# Shaping a minibinder for GemA

The target is regulatory protein GemA from Alphaproteobacteria.

Target sequence: MSALARIHIAKKDLGLDDDTYRAVLVRVTGKSSAGDMSPKEHQAVIDEFINLNWKPGRRNWKAASKKAYVRKIWAIWGDLKKRGIWKSKSRESLIAFVLDLTNRDDPEFLTAGEANKVIEALKAMERRG

Starting binder sequence: DERRRREERAERIAEPFFDPLRERFEEEARNASPAERRRLQNELRRKFRRFMKYVFDDDDDEQ

Computed backbone of the complex, before any changes:
């Protein structure tokens, strides 16, 4: 999913009218159109929407993924919650963790290498907990 | 003392998340202008605070 598509989804999810949306873009980047932005500027806008409580990747994550590494990520996260290491019960907290580590807002779209980074970080947290 | 021990444990547990994030920040900041470096630092700080809140603060369904 492209950064431009993510920005448009965030506008819709946050319920921003055009004036408010453009004000956010201008405040963060000085530009009023997402199409005129560099990748770095796109990321800055996405981070600002998350600060405005946008919750990317709102799907039913309880449904089993066909990809073993996605299932593994959710399983390790579940174990961290059971052990009290990971306090938040919201799936959005894991989505934010994945987004911060990989720039992917949906674990389903991770590459194998990106998924390994997430898995190793979660396992390391579990070992330290 | 208990609060200090909790904070030290939380920081140790957070290292697998924070270390890669800090490395990306340092790489981007190496040639950044002072304004860009400040923005990157604020971004890193926000991500760290969000992570620590989600992972270590127990404020979801409690009052």
């Amino acid at each position: 999913m492209s950064a431009l598509a993510r920005i448009h989804i965030a506008k819709k999810d946050l319920g921003l009218d055009d004036d408010t949306y453009r004000a956010v873009l201008v405040r963060v980047t000085g530009k009023s159109s997402a199409g005129d932005m560099s990748p770095k500027e796109h990321q800055a806008v996405i981070d600002e929407f998350i600060n405005l409580n946008w919750k990317p990747g709102r799907r039913n994550w309880k449904a089993a993924s066909k990809k073993a590494y996605v299932r593994k990520i959710w399983a390790i996260w579940g174990d961290l919650k059971k052990r009290g290491i990971w306090k938040s019960k919201s799936r959005e907290s894991l989505i934010a963790f994945v987004l911060d580590l990989t720039n992917r807002d949906d674990p389903e779209f991770l590459t194998a290498g990106e998924a390994n980074k997430v898995i190793e970080a979660l396992k390391a947290m579990e070992r330290r907990g | 003392d208990e609060r200090r021990r909790r904070e030290e444990r939380a920081e140790r547990i957070a290292e697998p998340f924070f270390d890669p994030l800090r490395e990306r920040f340092e790489e981007e900041a190496r040639n950044a202008s002072p304004a860009e470096r400040r923005r990157l630092q604020n971004e890193l700080r926000r991500k760290f605070r969000r992570f620590m809140k989600y992972v270590f603060d127990d404020d979801d369904d409690e009052q």

Every structure and change in binding described here is computed, not measured.

## Where both helices meet the target

Q: Would L21→F + F51→L be worth keeping in the binder?

A: No, predicted binding declines, and the starting design remains the incumbent. Binder L21 grazes target D100, while F51 rests against target F97 and M125. The new design cannot be placed reliably on the target, and either swap could be responsible.

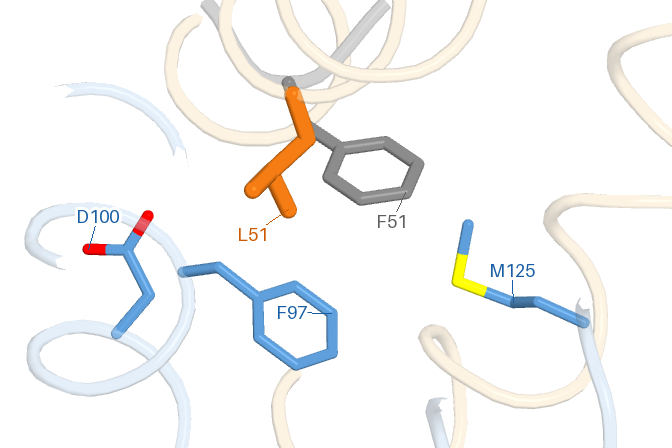
F51→L near target F97, D100 and M125, with the old side chain gray, the new one orange and target residues blue. Here and below, any dashes link polar atoms that lie close in one sampled model; the text goes by what most predictions agree on, which may be fewer bonds.

Q: Is L21→Q on its own bad news for binding?

A: Yes, predicted binding suffers. Leucine's faint contact with target D100 explains little, and glutamine's placement is uncertain. Perhaps a polar amide suits this spot less than leucine's nonpolar shape.

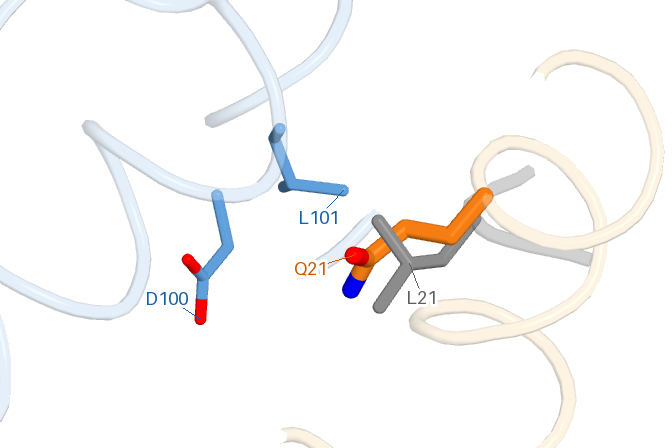
L21→Q beside target D100 and L101.

## Along the first helix

Q: True or false: R12→E changes binding very little.

A: False; modelled binding deteriorates. Binder R12 makes backbone-mediated hydrogen bonds with target R128. Glutamate might seem a natural partner for that arginine, but no dependable complex emerges to show such a pairing.

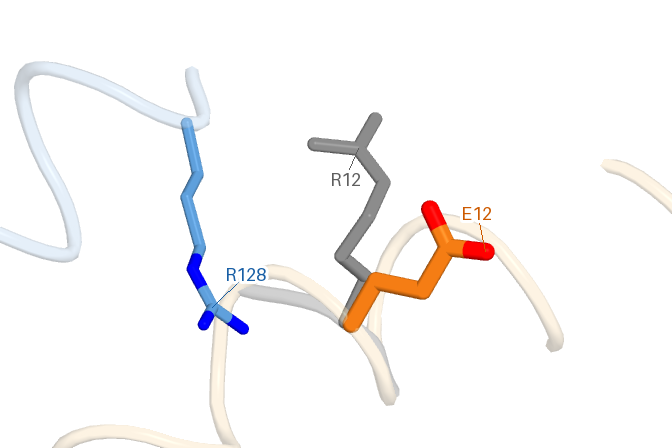
R12→E beside target R128.

Q: Is the R9→A + E15→K design predicted to be the better binder?

A: No, it is predicted worse. Binder R9 brushes target G129, and E15 forms a salt bridge with target R128. Lysine could turn that attraction into repulsion, although the new arrangement is uncertain and neither swap is tested alone.

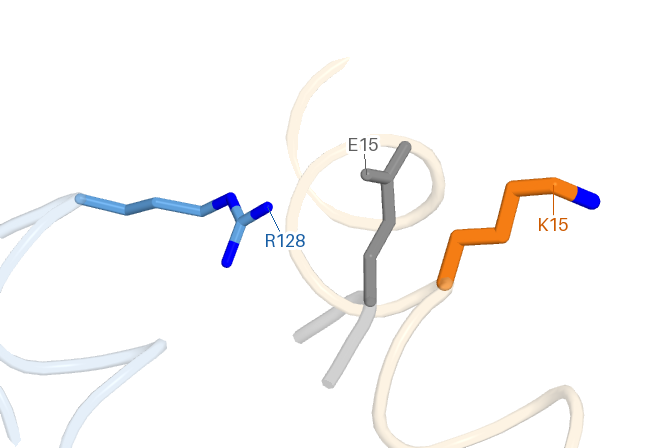
E15→K next to target R128.

Q: Would R24→L tighten or loosen the grip on the target?

A: Loosen it, by prediction. Binder R24 donates a hydrogen bond to the backbone of target D100. Leucine's contacts are unresolved, but a greasy side chain may be unwelcome at this polar spot.

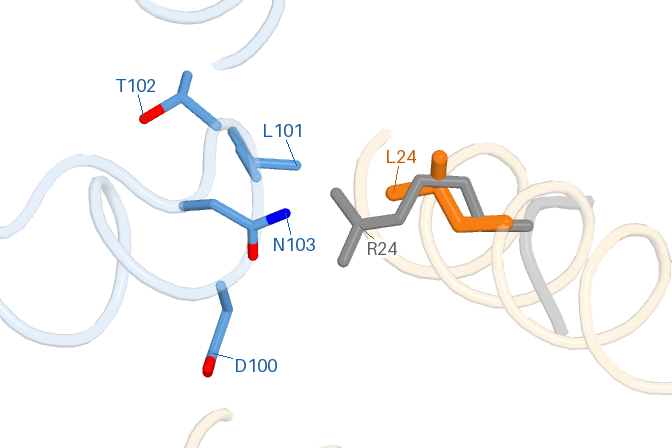
R24→L with target D100, L101, T102 and N103.

## Across the two-helix face

Q: Does L21→V + E43→R raise, lower or preserve binding?

A: It lowers predicted binding. Binder E43 sits near the like-charged target D47, so arginine looks helpful on paper, while valine shortens the side chain skimming target D100. Without a trustworthy structure, contacts cannot explain the loss.

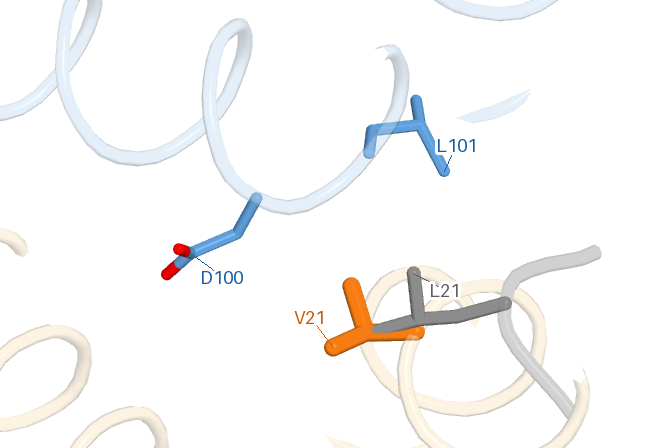
L21→V near target D100 and L101.

Q: If P16→Q + R50→F were adopted, would it be worth keeping?

A: No, computed binding declines. Binder P16 nestles among target A121, A124, M125 and R128, and R50 forms a salt bridge with target D100. Losing either the compact ring or the charge could hurt, though the resulting geometry is unclear.

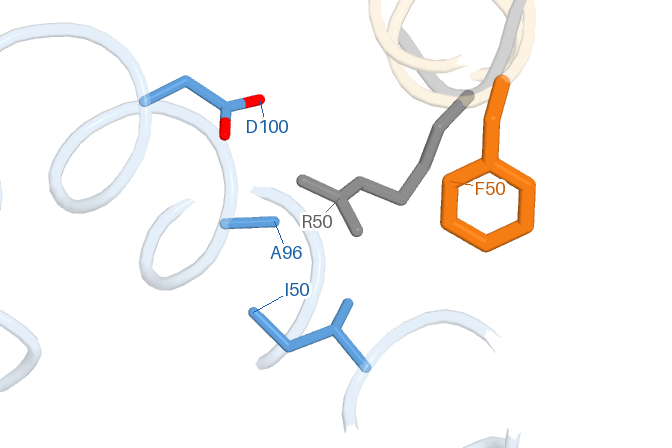
R50→F with target I50, A96 and D100.

Q: Frankly, is E43→Y + F51→V bad news?

A: Yes, binding is expected to suffer. Tyrosine removes the negative charge near target D47, but valine is much smaller than the ring that meets target F97 and M125. Lost packing is plausible, but the swaps come together and give no reliable structure.

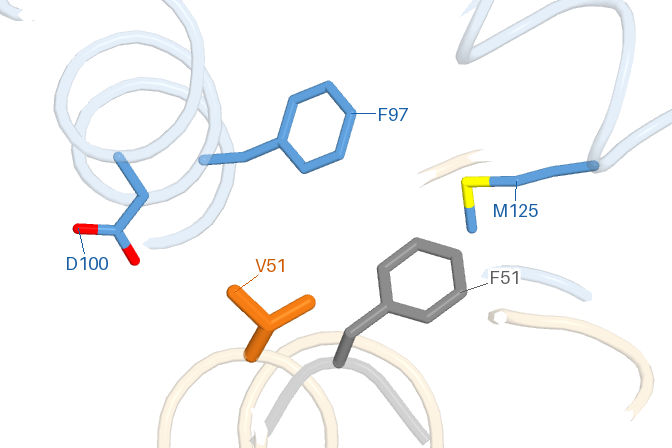
F51→V with target F97, D100 and M125.

Q: True or false: compared with the incumbent, Y54→K makes little difference.

A: False; predicted binding deteriorates. Binder Y54, on the second helix, lies against target S93 and A96 and shares a backbone hydrogen bond with target S88. Lysine's position is uncertain, but a flexible, charged chain probably replaces that flat ring poorly.

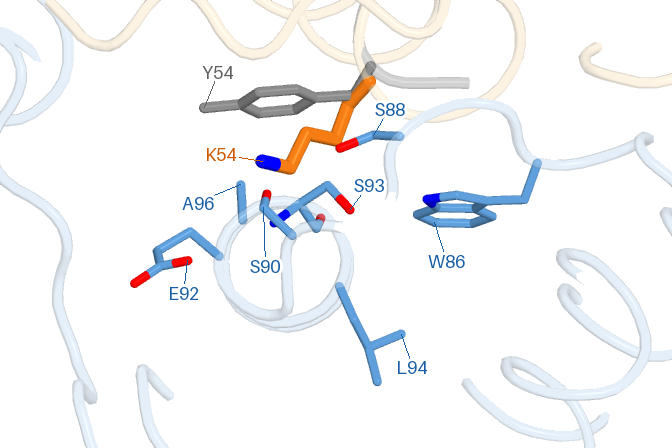
Y54→K amid target W86, S88, S93 and A96.

Q: Is the L21→I design predicted to bind better?

A: No, worse. The original touch on target D100 is light, and the new design has no convincing placement. Isoleucine matches leucine in size and greasiness but branches nearer the backbone, suggesting that shape matters here.

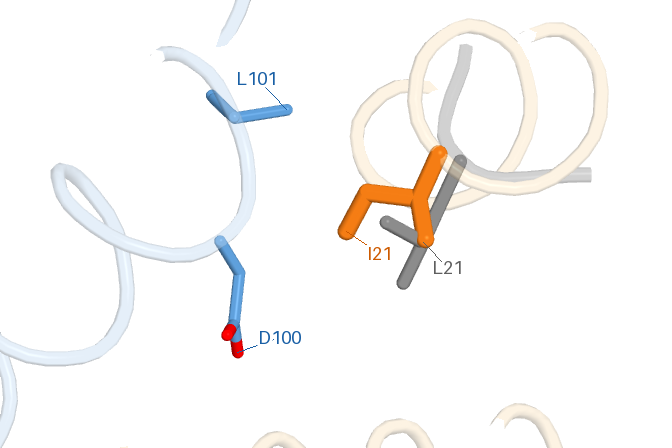
L21→I beside target D100 and L101.

Q: Would R12→Y + N42→R tighten or loosen the grip?

A: Tighten it, in the prediction, and both swaps enter the new incumbent. Binder Y12 retains a backbone hydrogen bond to target R128 and now lies against that residue, as aromatic rings often do with arginine. Binder position 42, on the second helix, makes no lasting target contact before or after. Tyrosine offers the visible explanation, but its contribution is not isolated.

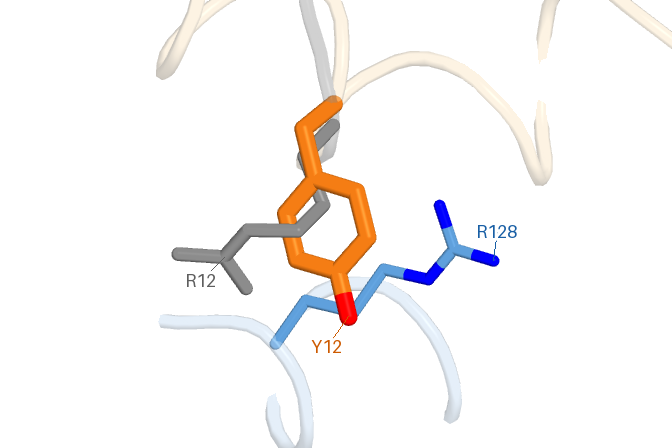
R12→Y beside target R128.

## Around target W86, F97 and M125

Q: Does F51→L alone raise, lower or preserve binding?

A: It lowers modelled binding. In the incumbent, F51 touches target W86, F97 and M125. Leucine yields no dependable complex, but this single swap suggests that the hydrophobic patch needs the larger aromatic ring.

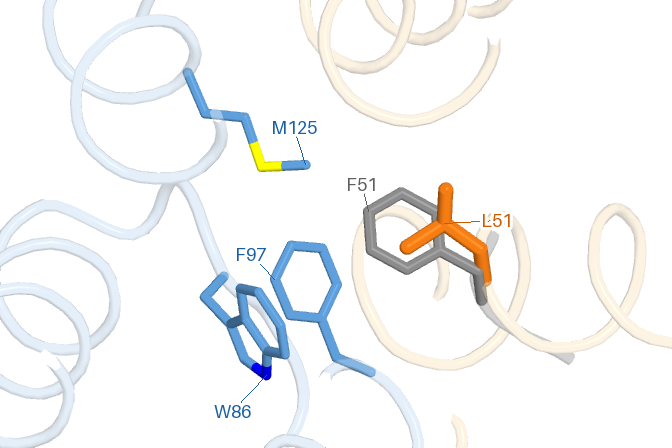
F51→L among target W86, F97 and M125.

Q: Would V55→L be worth adopting?

A: Yes, predicted binding improves, and the swap carries forward. At the end of the second helix, V55 contacts target W86 and shares a backbone hydrogen bond with target K87. L55 keeps the W86 contact and also reaches target M125, though the hydrogen bond is not seen in this design. The longer side chain probably fills the patch better.

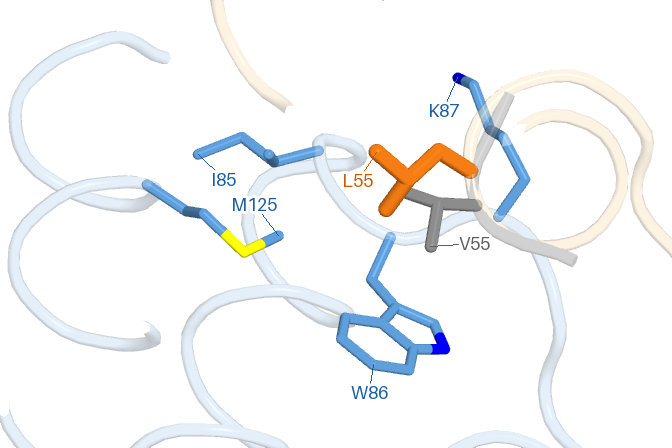
V55→L with target I85, W86, K87 and M125.

Q: Is F17→A bad news for binding?

A: Yes, computed binding suffers. On the first helix, F17 covers target F97, D100 and L101, whereas A17 meets target F97 and M125. Binder P16 also loses target M125. New contacts from binder R24, K47 and Y54 to target N103, D100 and A96, respectively, apparently cannot make up for the missing ring.

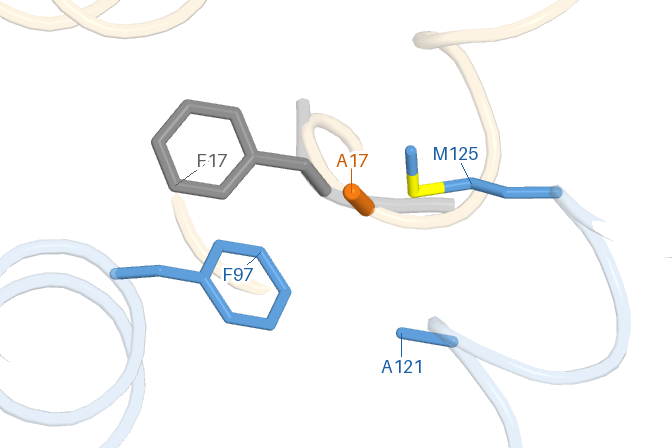
F17→A with target F97, A121 and M125.

Q: True or false: F56→L changes binding very little.

A: False; predicted binding improves greatly, making this the incumbent. Both residues merely graze target K87 from the second helix. Elsewhere, binder E15 settles against target R128, and D59, in the binder's tail, gains a hydrogen bond to the backbone of target K89. The binder may seat itself differently, but the local contacts do not explain so large a gain.

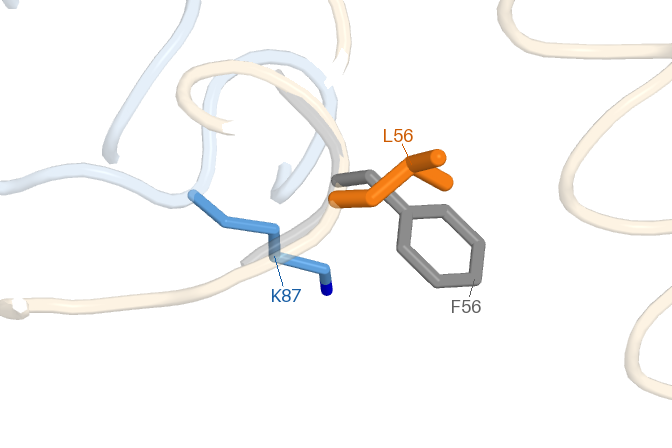
F56→L near target K87.

## Around target D100

Q: Is the R50→L design predicted to be the better binder?

A: No, it is predicted far worse. Binder R50 pairs its charge with target D100, while leucine finds no stable partner. Binder E15 also loses its packing against target R128, as does L21 against target L101. Binder K47 picks up a salt bridge to D100, apparently an inadequate substitute.

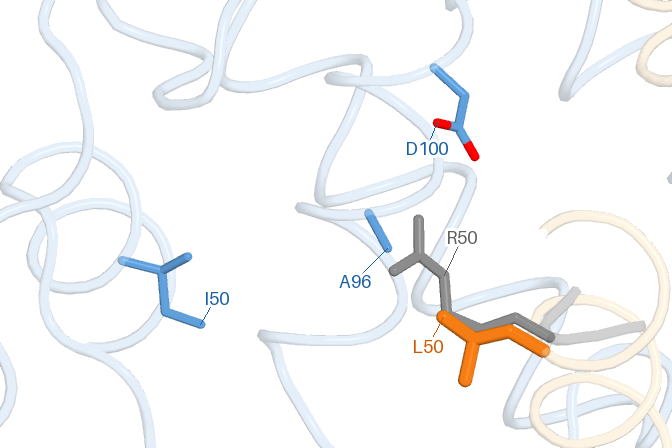
R50→L with target I50, A96 and D100.

Q: Would R24→N tighten or loosen the grip?

A: Likely neither: predicted binding is comparable, and the incumbent keeps R24. Asparagine loses the hydrogen bond to the backbone of target D100 and makes no persistent contact. That bond therefore seems dispensable, and leucine's earlier failure may instead reflect lost polarity.

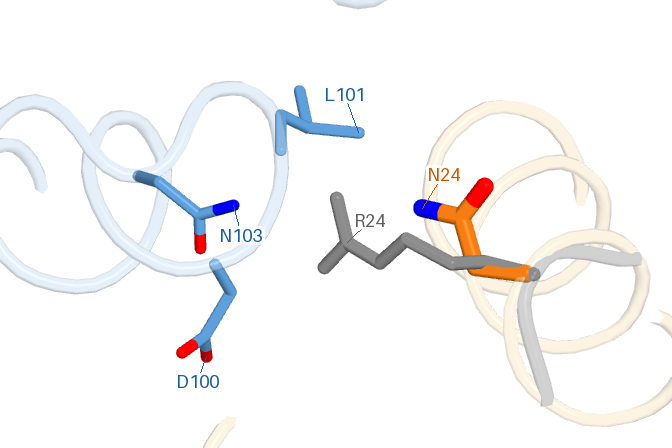
R24→N with target D100, L101 and N103.

## The whole interface

The best design carries R12→Y + N42→R + V55→L + F56→L. It is predicted to bind far better than the start, and its interface is modelled with confidence.

Final sequence: DERRRREERAEYIAEPFFDPLRERFEEEARNASPAERRRLQRELRRKFRRFMKYLLDDDDDEQ

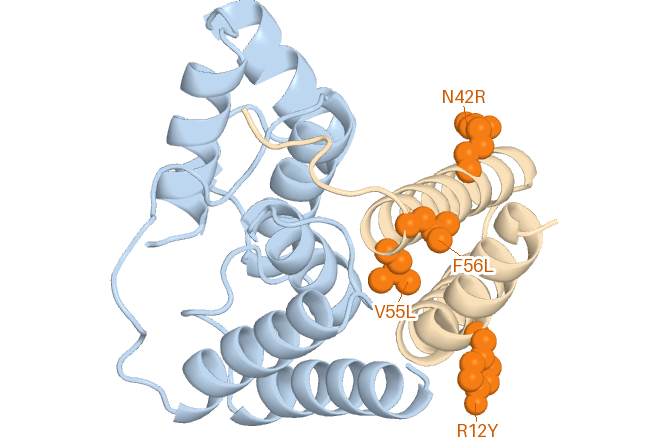
The final complex, with the target pale blue, the binder pale orange and the side chains that differ from the start as orange spheres.

The predictions favor hydrophobic coverage of target W86, F97, L101 and M125, supplied by aromatic F17 and F51 and by leucines at binder positions 21 and 55. They also favor Y54 against target S93 and A96, and strongly prefer leucine to phenylalanine at binder position 56, for unclear reasons.

Among polar contacts, binder R50 opposite target D100 has the strongest support, while binder position 24 accepts either arginine or asparagine. Around target R128, the favored design presents aromatic Y12, acidic E15 and compact P16, though the evidence for each comes from paired swaps.

The predictions argue against shrinking the binder's rings at 17 and 51, reshaping L21, putting glutamate at 12 or lysine at 54, and placing leucine at 24 or, especially, 50.